Changing a minibinder against a bacterial phosphoesterase, one residue at a time

Target, a bacterial phosphoesterase (the chain shown may be one domain of it): MIYLFASDIHGSAYYMHKLMEAYKRNRASRLILLGDLLYHGPRNDLPREYNPKKTYALLNSLKESIICVRGNCDTEVDQMVLDFPILSDYSSLFLEELGDKMIYLSHGHLKQPPLKKGDILVSGHTHIPLAKEEDGLFLVNPGSVAIPKGGYPPTYSLYEDRTFSILDFDDNMLMKLSV
Starting binder, a 74-residue minibinder: GPREGEEYVSVLRFKTKEDVLAYAEHVSMLFDLEPDEFDSALEILSEAFSNSKYRIEGFEDEDGDFVFEFYLKQ

Here is the predicted structure of the unmutated complex.
Amino acid sequence: MIYLFASDIHGSAYYMHKLMEAYKRNRASRLILLGDLLYHGPRNDLPREYNPKKTYALLNSLKESIICVRGNCDTEVDQMVLDFPILSDYSSLFLEELGDKMIYLSHGHLKQPPLKKGDILVSGHTHIPLAKEEDGLFLVNPGSVAIPKGGYPPTYSLYEDRTFSILDFDDNMLMKLSV
Amino acid sequence: GPREGEEYVSVLRFKTKEDVLAYAEHVSMLFDLEPDEFDSALEILSEAFSNSKYRIEGFEDEDGDFVFEFYLKQ
């Protein structure tokens, strides 16, 4: 099973197309979104091909495959146009291969969920990719699909066989973390 | 507050008027509204939700925050 994690699309139709291509070419079974889907956010520059309407149409075409948590830019207005739930503050995944360890999903703008040693936290919000172990926890951020910060390119993350990887849209691997 | 039979659903909160106006522009884009035809962000939001199950109240709270509360109509 391959899962694709992505975050902070901010209404970029250009990068939403790139994300769909990555989802298909990697044969991912789920697209897991850490929030900030349609609205650019007033303190960000507009992403390439900012077009929230085209972006939500593309997202809705994948509605059955998407798991999503709420980012700080996501509102009830956005939920009205998206055909999958987007307003959960937190979510979690349990994979048989991980035993009693949990993958927590949280955008990163709210209080961090309670984590047990060995748990994985996948977050967005900072627009900065991350894949590291710290203090007995695994911390992953796929970066921003469209508005990267910290000198990084636009990125997404794959999970397969207990391993997270961070990739740009030319599929150069930037980071790797075995959990 | 909720009217009879309504249920409180959610709230949007903004620290500045500039953030409210930027958000109203986003709403206008999503719903093909012309922002210059409205006198306020509340009017834009209310128009976007006019055929929905939601009613919206807008106000400035004690801390100076701009608040939009969403209620589910019966």

No one has made or tested any binder described here. The structures, the contacts and the effects on binding are all computer predictions.

The site on the target combines two helical stretches with nearby loops. One stretch supplies P52, K53 and Y56, the other E76, V77, D78, M80 and V81. The loops add L38, Y39, P42, R43, Y50, R70 and T75. The surface is therefore mostly greasy, with charges and polar groups spread through it.

The starting binder covers it mainly with helix 1. In the model, F31 lay against V77, M80 and V81, V27 touched V77, and L30 sat on P52 and Y56. M29 met Y50 and P52. H26 rested on L38, Y39 and P52 and hydrogen-bonded to D78. Y23 contacted Y39 and T75. Two salt bridges framed the helix, D19 with R43 and D32 with K53. Elsewhere, F49 on helix 2 covered E76, V77 and M80, while S10, L12 and F70 on the strands reached E76 or T75.

Each variant below was compared with the template, meaning the best design up to that point.

1. The first variant carried V27F, in the middle of helix 1. It ranked far worse than the template, which stayed the starting design. V27 had made a compact, greasy contact with the target's V77. With phenylalanine there, the model no longer settled on a dependable docked arrangement, so F27's own contacts can't be read. The likely problem is size: both side chains are apolar, but the ring is much bulkier than valine and may not fit.

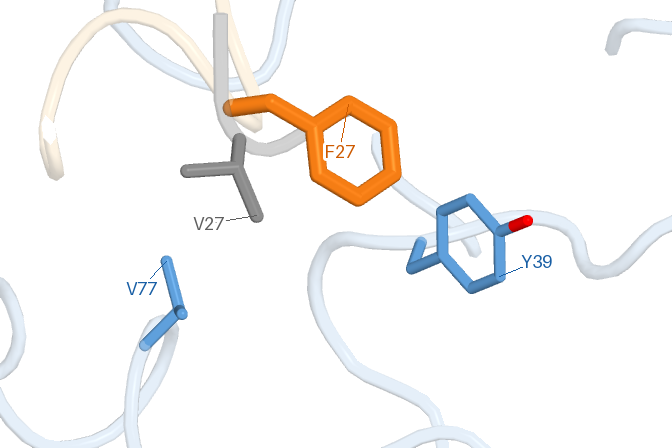
Close-up of V27F, with the old side chain in gray, the new one in orange and the target's Y39 and V77 in blue. Each close-up shows one of several predicted models, with close polar atoms joined by dashes; only those that persist from model to model count as bonds in the text.

2. Next came F31K, near the end of helix 1. The variant scored far below the template, so F31 was kept. F31 had been covering three apolar target residues, V77, M80 and V81. The lysine version gave no reliable docked arrangement. A plausible reason is that lysine brings a positive charge to a greasy patch, where phenylalanine had offered only apolar surface.

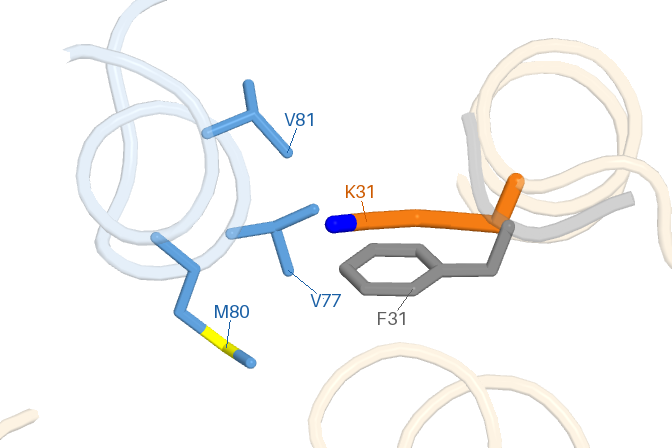
Close-up of F31K, with the variant laid onto the earlier design's pose and the target's V77, M80 and V81 drawn.

3. At the same position, F31W tried a larger aromatic residue. It ranked worse than the template, though not by the widest margin, and the template again stood. Tryptophan is still aromatic and largely apolar, so polarity is a weaker explanation here than it was for lysine. Its extra bulk against V77, M80 and V81 may be the difficulty. The docked arrangement was again uncertain, so that remains a guess.

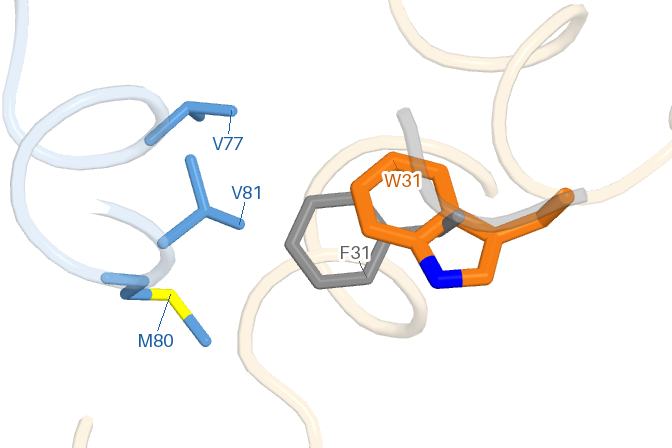
Close-up of F31W, with the variant laid onto the earlier design's pose and the target's V77, M80 and V81 drawn.

4. M29I changed a helix 1 residue beside the target's P52. This variant ranked far better than the template and replaced it. M29 had touched Y50 and P52; I29 kept P52, gave up Y50 and met K53 instead. Both side chains are apolar, and swapping one neighbor for another doesn't account for so large a predicted gain. The contacts leave the reason open.

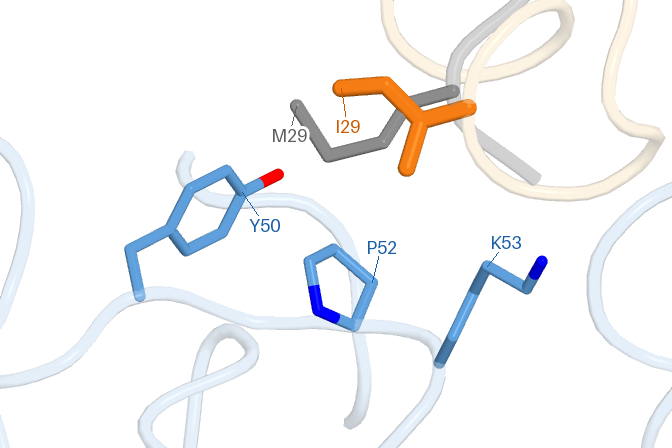
Close-up of M29I, with the target's Y50, P52 and K53 drawn.

5. With I29 now in the template, H26V altered a residue one helical turn before L30. The variant scored far below the template, and H26 stayed. H26 had rested on L38 and Y39 while hydrogen-bonding to D78, so it did an apolar and a polar job together. The valine variant had no dependable docked arrangement. Valine's side chain can't form a hydrogen bond, so losing the link to D78 probably contributed.

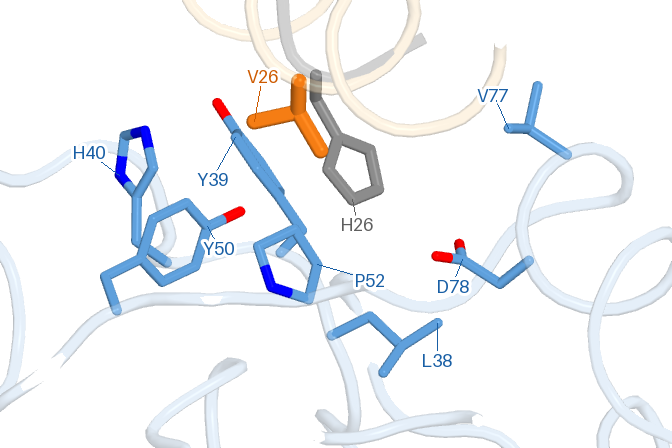
Close-up of H26V, with the target's L38, Y39, H40, Y50, P52, V77 and D78 drawn.

6. F49M moved to helix 2, where the binder faces the second helical stretch of the target. It ranked higher than the template, a plain gain, and was carried forward. F49 had touched E76, V77 and M80, whereas M49 was modelled against M80 alone. Other parts of the interface shifted: V9 reached E76, H26 gained a hydrogen bond to Y50, and L30 regained P52 but left V81. Methionine is apolar like phenylalanine but more flexible, which may have let the surroundings settle better.

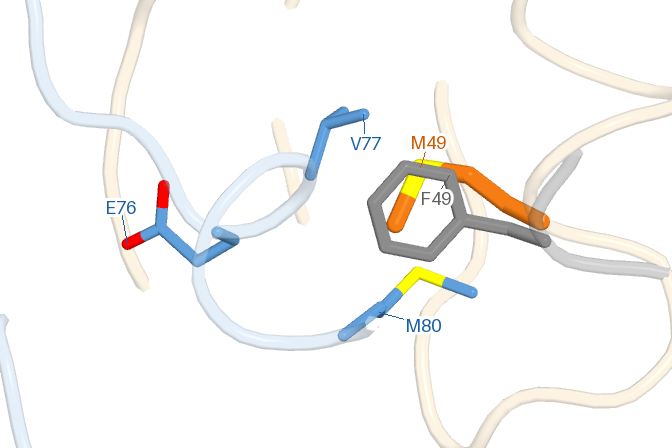
Close-up of F49M, with the target's E76, V77 and M80 drawn.

7. L30F was then tried on the template carrying I29 and M49. The result ranked far lower, and L30 was retained. This was not for want of contacts at the residue itself. L30 had touched P52 and Y56; F30 kept both and added L38, V77, D78 and V81. Meanwhile I29 lost P52 and F31 lost V81. The larger ring may have claimed space that its neighbors had been using.

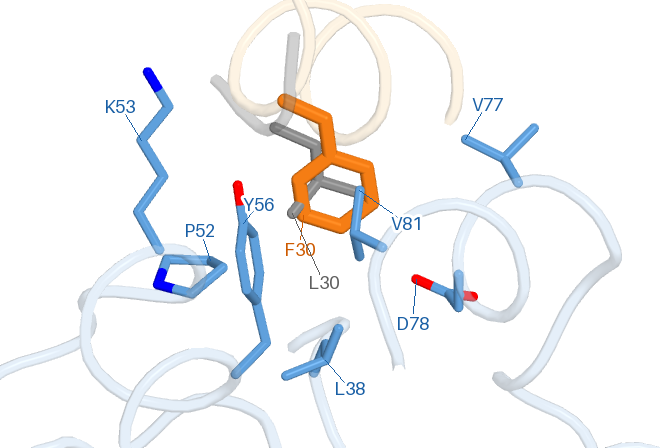
Close-up of L30F, with the target's L38, P52, K53, Y56, V77, D78 and V81 drawn.

8. D32Y replaced the acidic residue in the loop just after helix 1. The variant ranked far worse, so the template was unchanged. D32 had formed a salt bridge with the target's K53. Tyrosine is neutral at ordinary pH and can't replace that pairing of opposite charges, which is the likeliest reason for the drop. The new side chain's contacts are unknown, because the prediction was not sure how this variant docked.

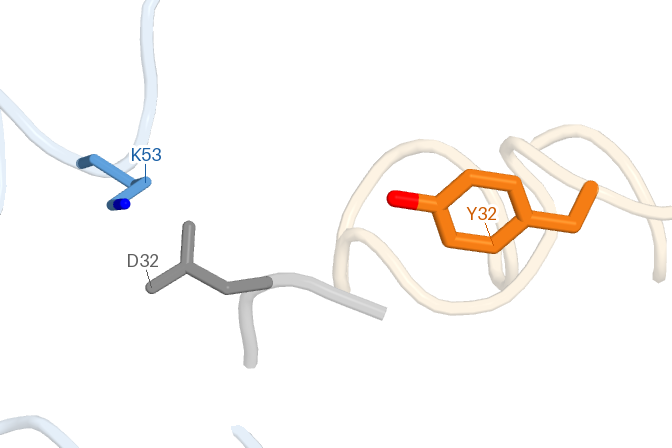
Close-up of D32Y, with the variant laid onto the earlier design's pose and the target's K53 drawn.

9. F31W came up again, this time alongside I29 and M49. It scored far below the template, a larger drop than in the original background, and F31 stayed. Here the docked arrangement could be read: W31 still touched M80 and V81 but no longer V77, while M49 picked up V77. The aromatic character was preserved, so the result again fits a side chain too large for its place.

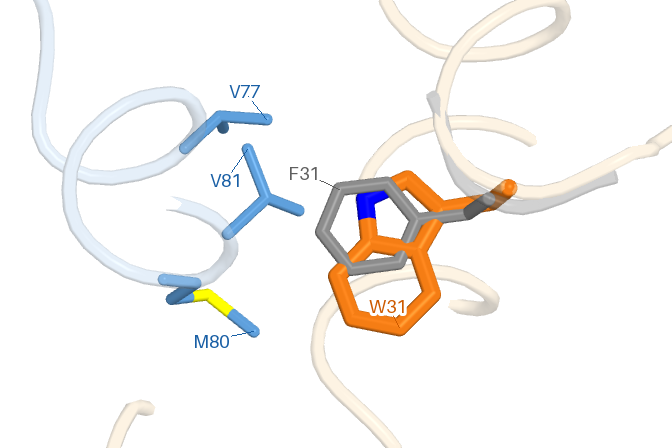
Close-up of F31W in the later template, with the target's V77, M80 and V81 drawn.

10. M49Y returned an aromatic side chain to helix 2. The variant ranked far below the template, and M49 was kept. On contacts alone, Y49 looked richer: it reached E76, V77 and M80, and its side chain hydrogen-bonded to the backbone of V77, where M49 had only M80. But V9 lost E76, H26 lost its hydrogen bond to Y50, and L30 exchanged P52 for V77. The rigid ring may have disturbed these neighbors.

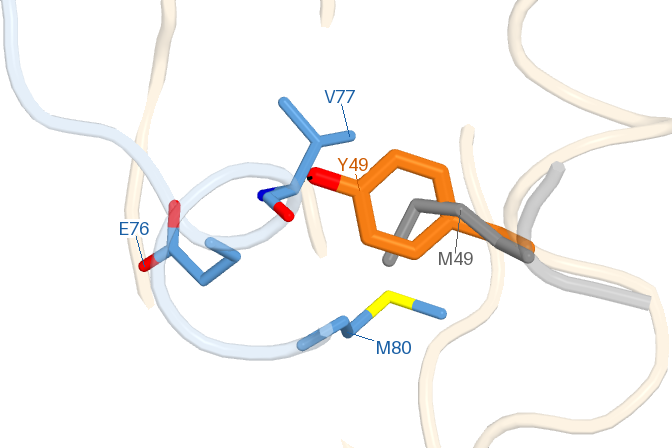
Close-up of M49Y, with the target's E76, V77 and M80 drawn.

11. L30Y tested a ring with a hydroxyl group at the position beside P52 and Y56. It ranked far worse, leaving the template as it was. Y30 held on to Y56, lost P52, and gained L38, V77, D78 and V81, including a hydrogen bond to D78. In exchange, H26 lost its own hydrogen bond to D78, I29 lost P52 and F31 lost V81. As with phenylalanine, the added bulk seems to have come at the neighbors' expense.

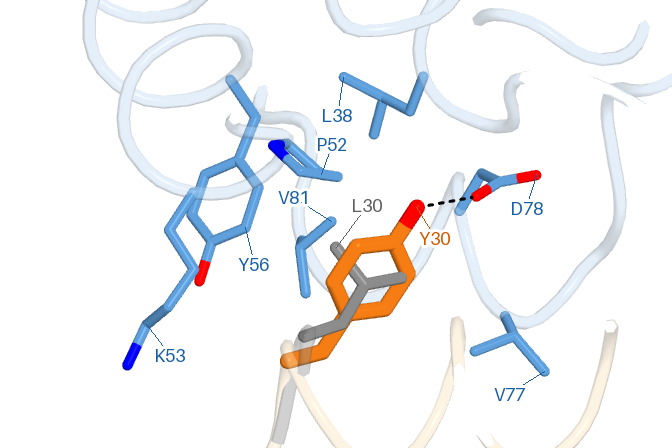
Close-up of L30Y, with the target's L38, P52, K53, Y56, V77, D78 and V81 drawn.

12. H26Y put tyrosine where the template had histidine. This variant ranked better, by a plain margin, and became the new template. Y26 kept the contacts with L38, Y39 and P52 and also the hydrogen bond to D78. The bond to Y50 was lost, as was the side-by-side contact between the binder's Y23 and T75. Tyrosine joins a larger aromatic surface to a polar group, which suits a place with both greasy neighbors and an acidic one.

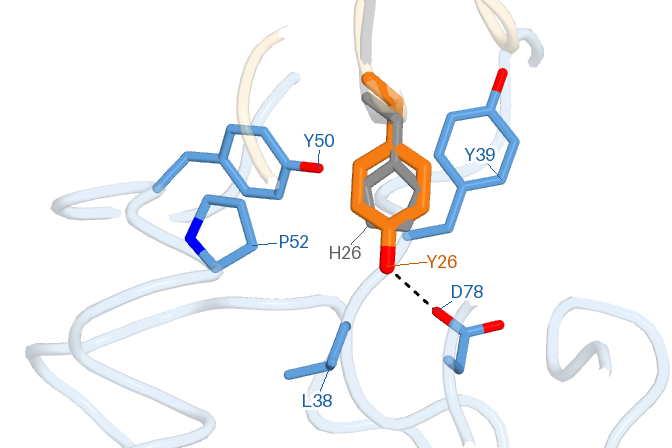
Close-up of H26Y, with the target's L38, Y39, Y50, P52 and D78 drawn.

13. K17E reversed a charge near the start of helix 1. The variant ranked level with the template, which was kept. Neither K17 nor E17 had a lasting contact with the target in the model. Even a full reversal of charge can matter little to predicted binding when the side chain has no partner across the interface.

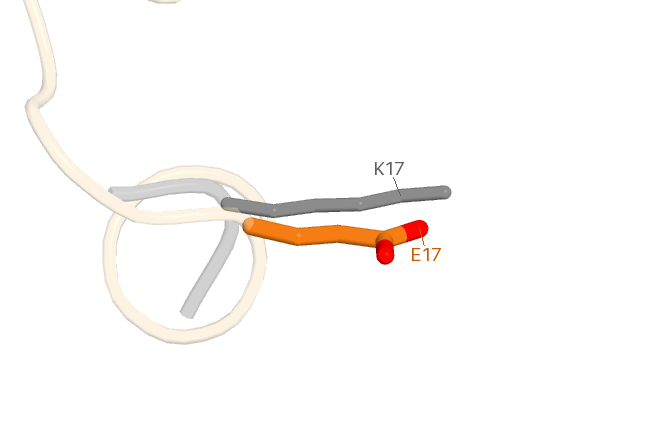
Close-up of K17E, where no target residue is close enough to be drawn.

14. L21K exchanged an apolar residue for a charged one, also on helix 1. It too scored about the same as the template, and L21 was retained. As at position 17, neither the old nor the new side chain held on to any target residue. That probably explains why such a marked change in polarity left the ranking almost where it was.

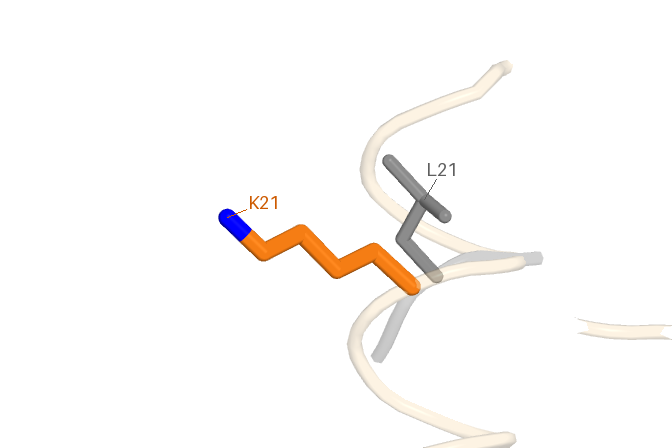
Close-up of L21K, where no target residue is close enough to be drawn.

15. F70Y added a hydroxyl group to a ring on strand 3. The variant ranked lower than the template, a plain loss, so F70 stayed. F70 had touched both E76 and V77; Y70 kept only E76, and the binder's V27 lost V77 as well. The two rings are close in size, so the added polarity beside apolar V77 is the more likely cause.

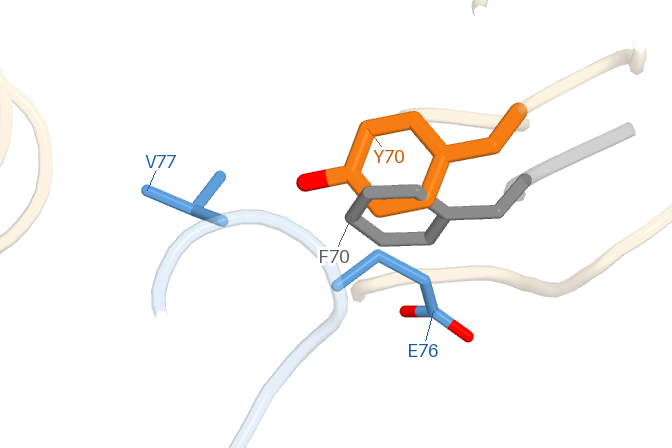
Close-up of F70Y, with the target's E76 and V77 drawn.

16. L30Y was repeated, now with Y26 in the template. It again ranked far lower, and L30 was kept. This time Y30 retained both P52 and Y56, added L38 and V77, and hydrogen-bonded to D78. Y23 also regained T75. Against that, F31 lost V81 and F70 lost V77. Keeping P52 did not rescue the variant, so the bulk of the ring remains the simplest explanation.

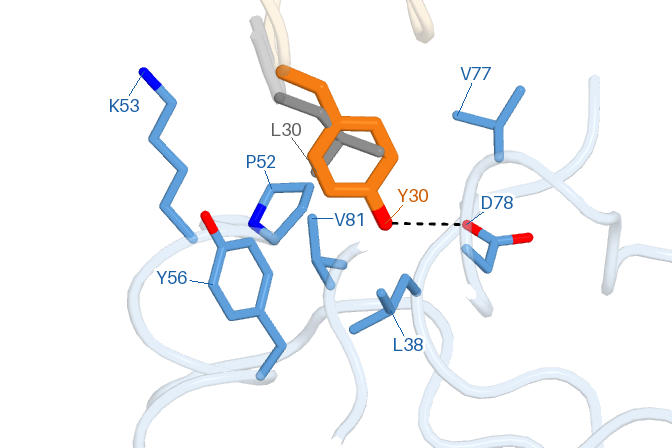
Close-up of L30Y in the later template, with the target's L38, P52, K53, Y56, V77, D78 and V81 drawn.

17. F31H put a smaller, more polar ring at the end of helix 1. It scored below the template, again a plain loss, and the template stood. H31 kept M80 and its side chain hydrogen-bonded to the backbone of V77, but it lost F31's contact with V81. L30 moved from P52 to V81, and Y23 lost its backbone hydrogen bond to Y39. Histidine's polarity probably suits this greasy patch less well than phenylalanine.

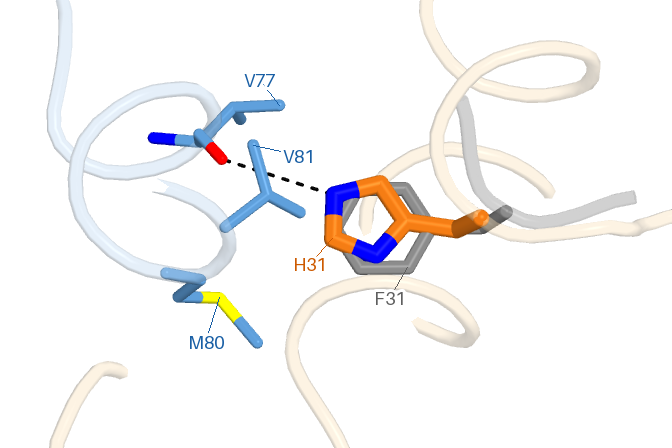
Close-up of F31H, with the target's V77, M80 and V81 drawn.

The best design overall was therefore the template set by H26Y, which carries M29I, F49M and H26Y together. It ranked far better than the starting binder, and its docked arrangement was predicted with confidence.

Final design: GPREGEEYVSVLRFKTKEDVLAYAEYVSILFDLEPDEFDSALEILSEAMSNSKYRIEGFEDEDGDFVFEFYLKQ

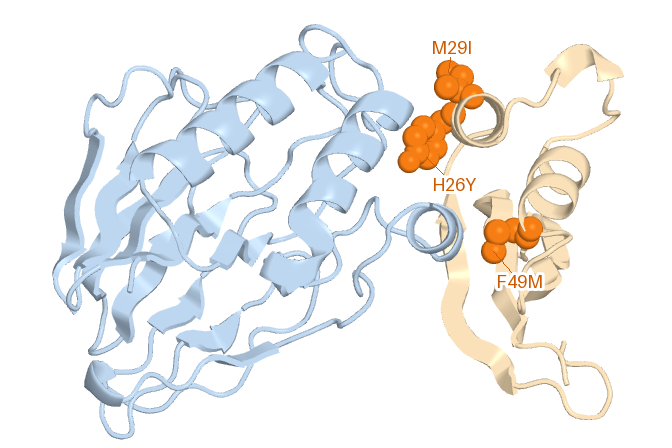
The whole final complex, with the target in pale blue, the binder in pale orange and the side chains that differ from the start as orange spheres.

What does this target want from a binder? The predictions favor a helix whose side chains fit closely, with a few well-placed polar groups. At position 31, phenylalanine outranked lysine, tryptophan and histidine against V77, M80 and V81, so an apolar ring of that size is the best supported choice. Position 30 favored leucine over both larger rings beside P52 and Y56, even when those rings gained contacts. Position 27 favored valine over phenylalanine next to V77.

Position 26 seems to need both aromatic surface for L38 and Y39 and a polar group for D78: tyrosine outranked histidine, and valine fell far behind. At position 32, the one change tried supports keeping a negative charge opposite K53. Position 70 favored a plain phenyl ring near E76 and V77.

On helix 2, methionine at position 49 outranked both phenylalanine and tyrosine; in the final model it touches E76, V77 and M80. Isoleucine at 29 brought a large predicted gain, but its cause is unclear, and it has no lasting target contact in the final model. Positions 17 and 21 tolerated the changes tried, so they look like poor places to seek affinity.

The main things to avoid, on these predictions, are extra bulk at 27 and 30, charge or added polarity at 31, and losing the polar partners of D78 and K53. A longer list of contacts at one residue is also a poor guide by itself, since several variants gained contacts there while their neighbors lost them.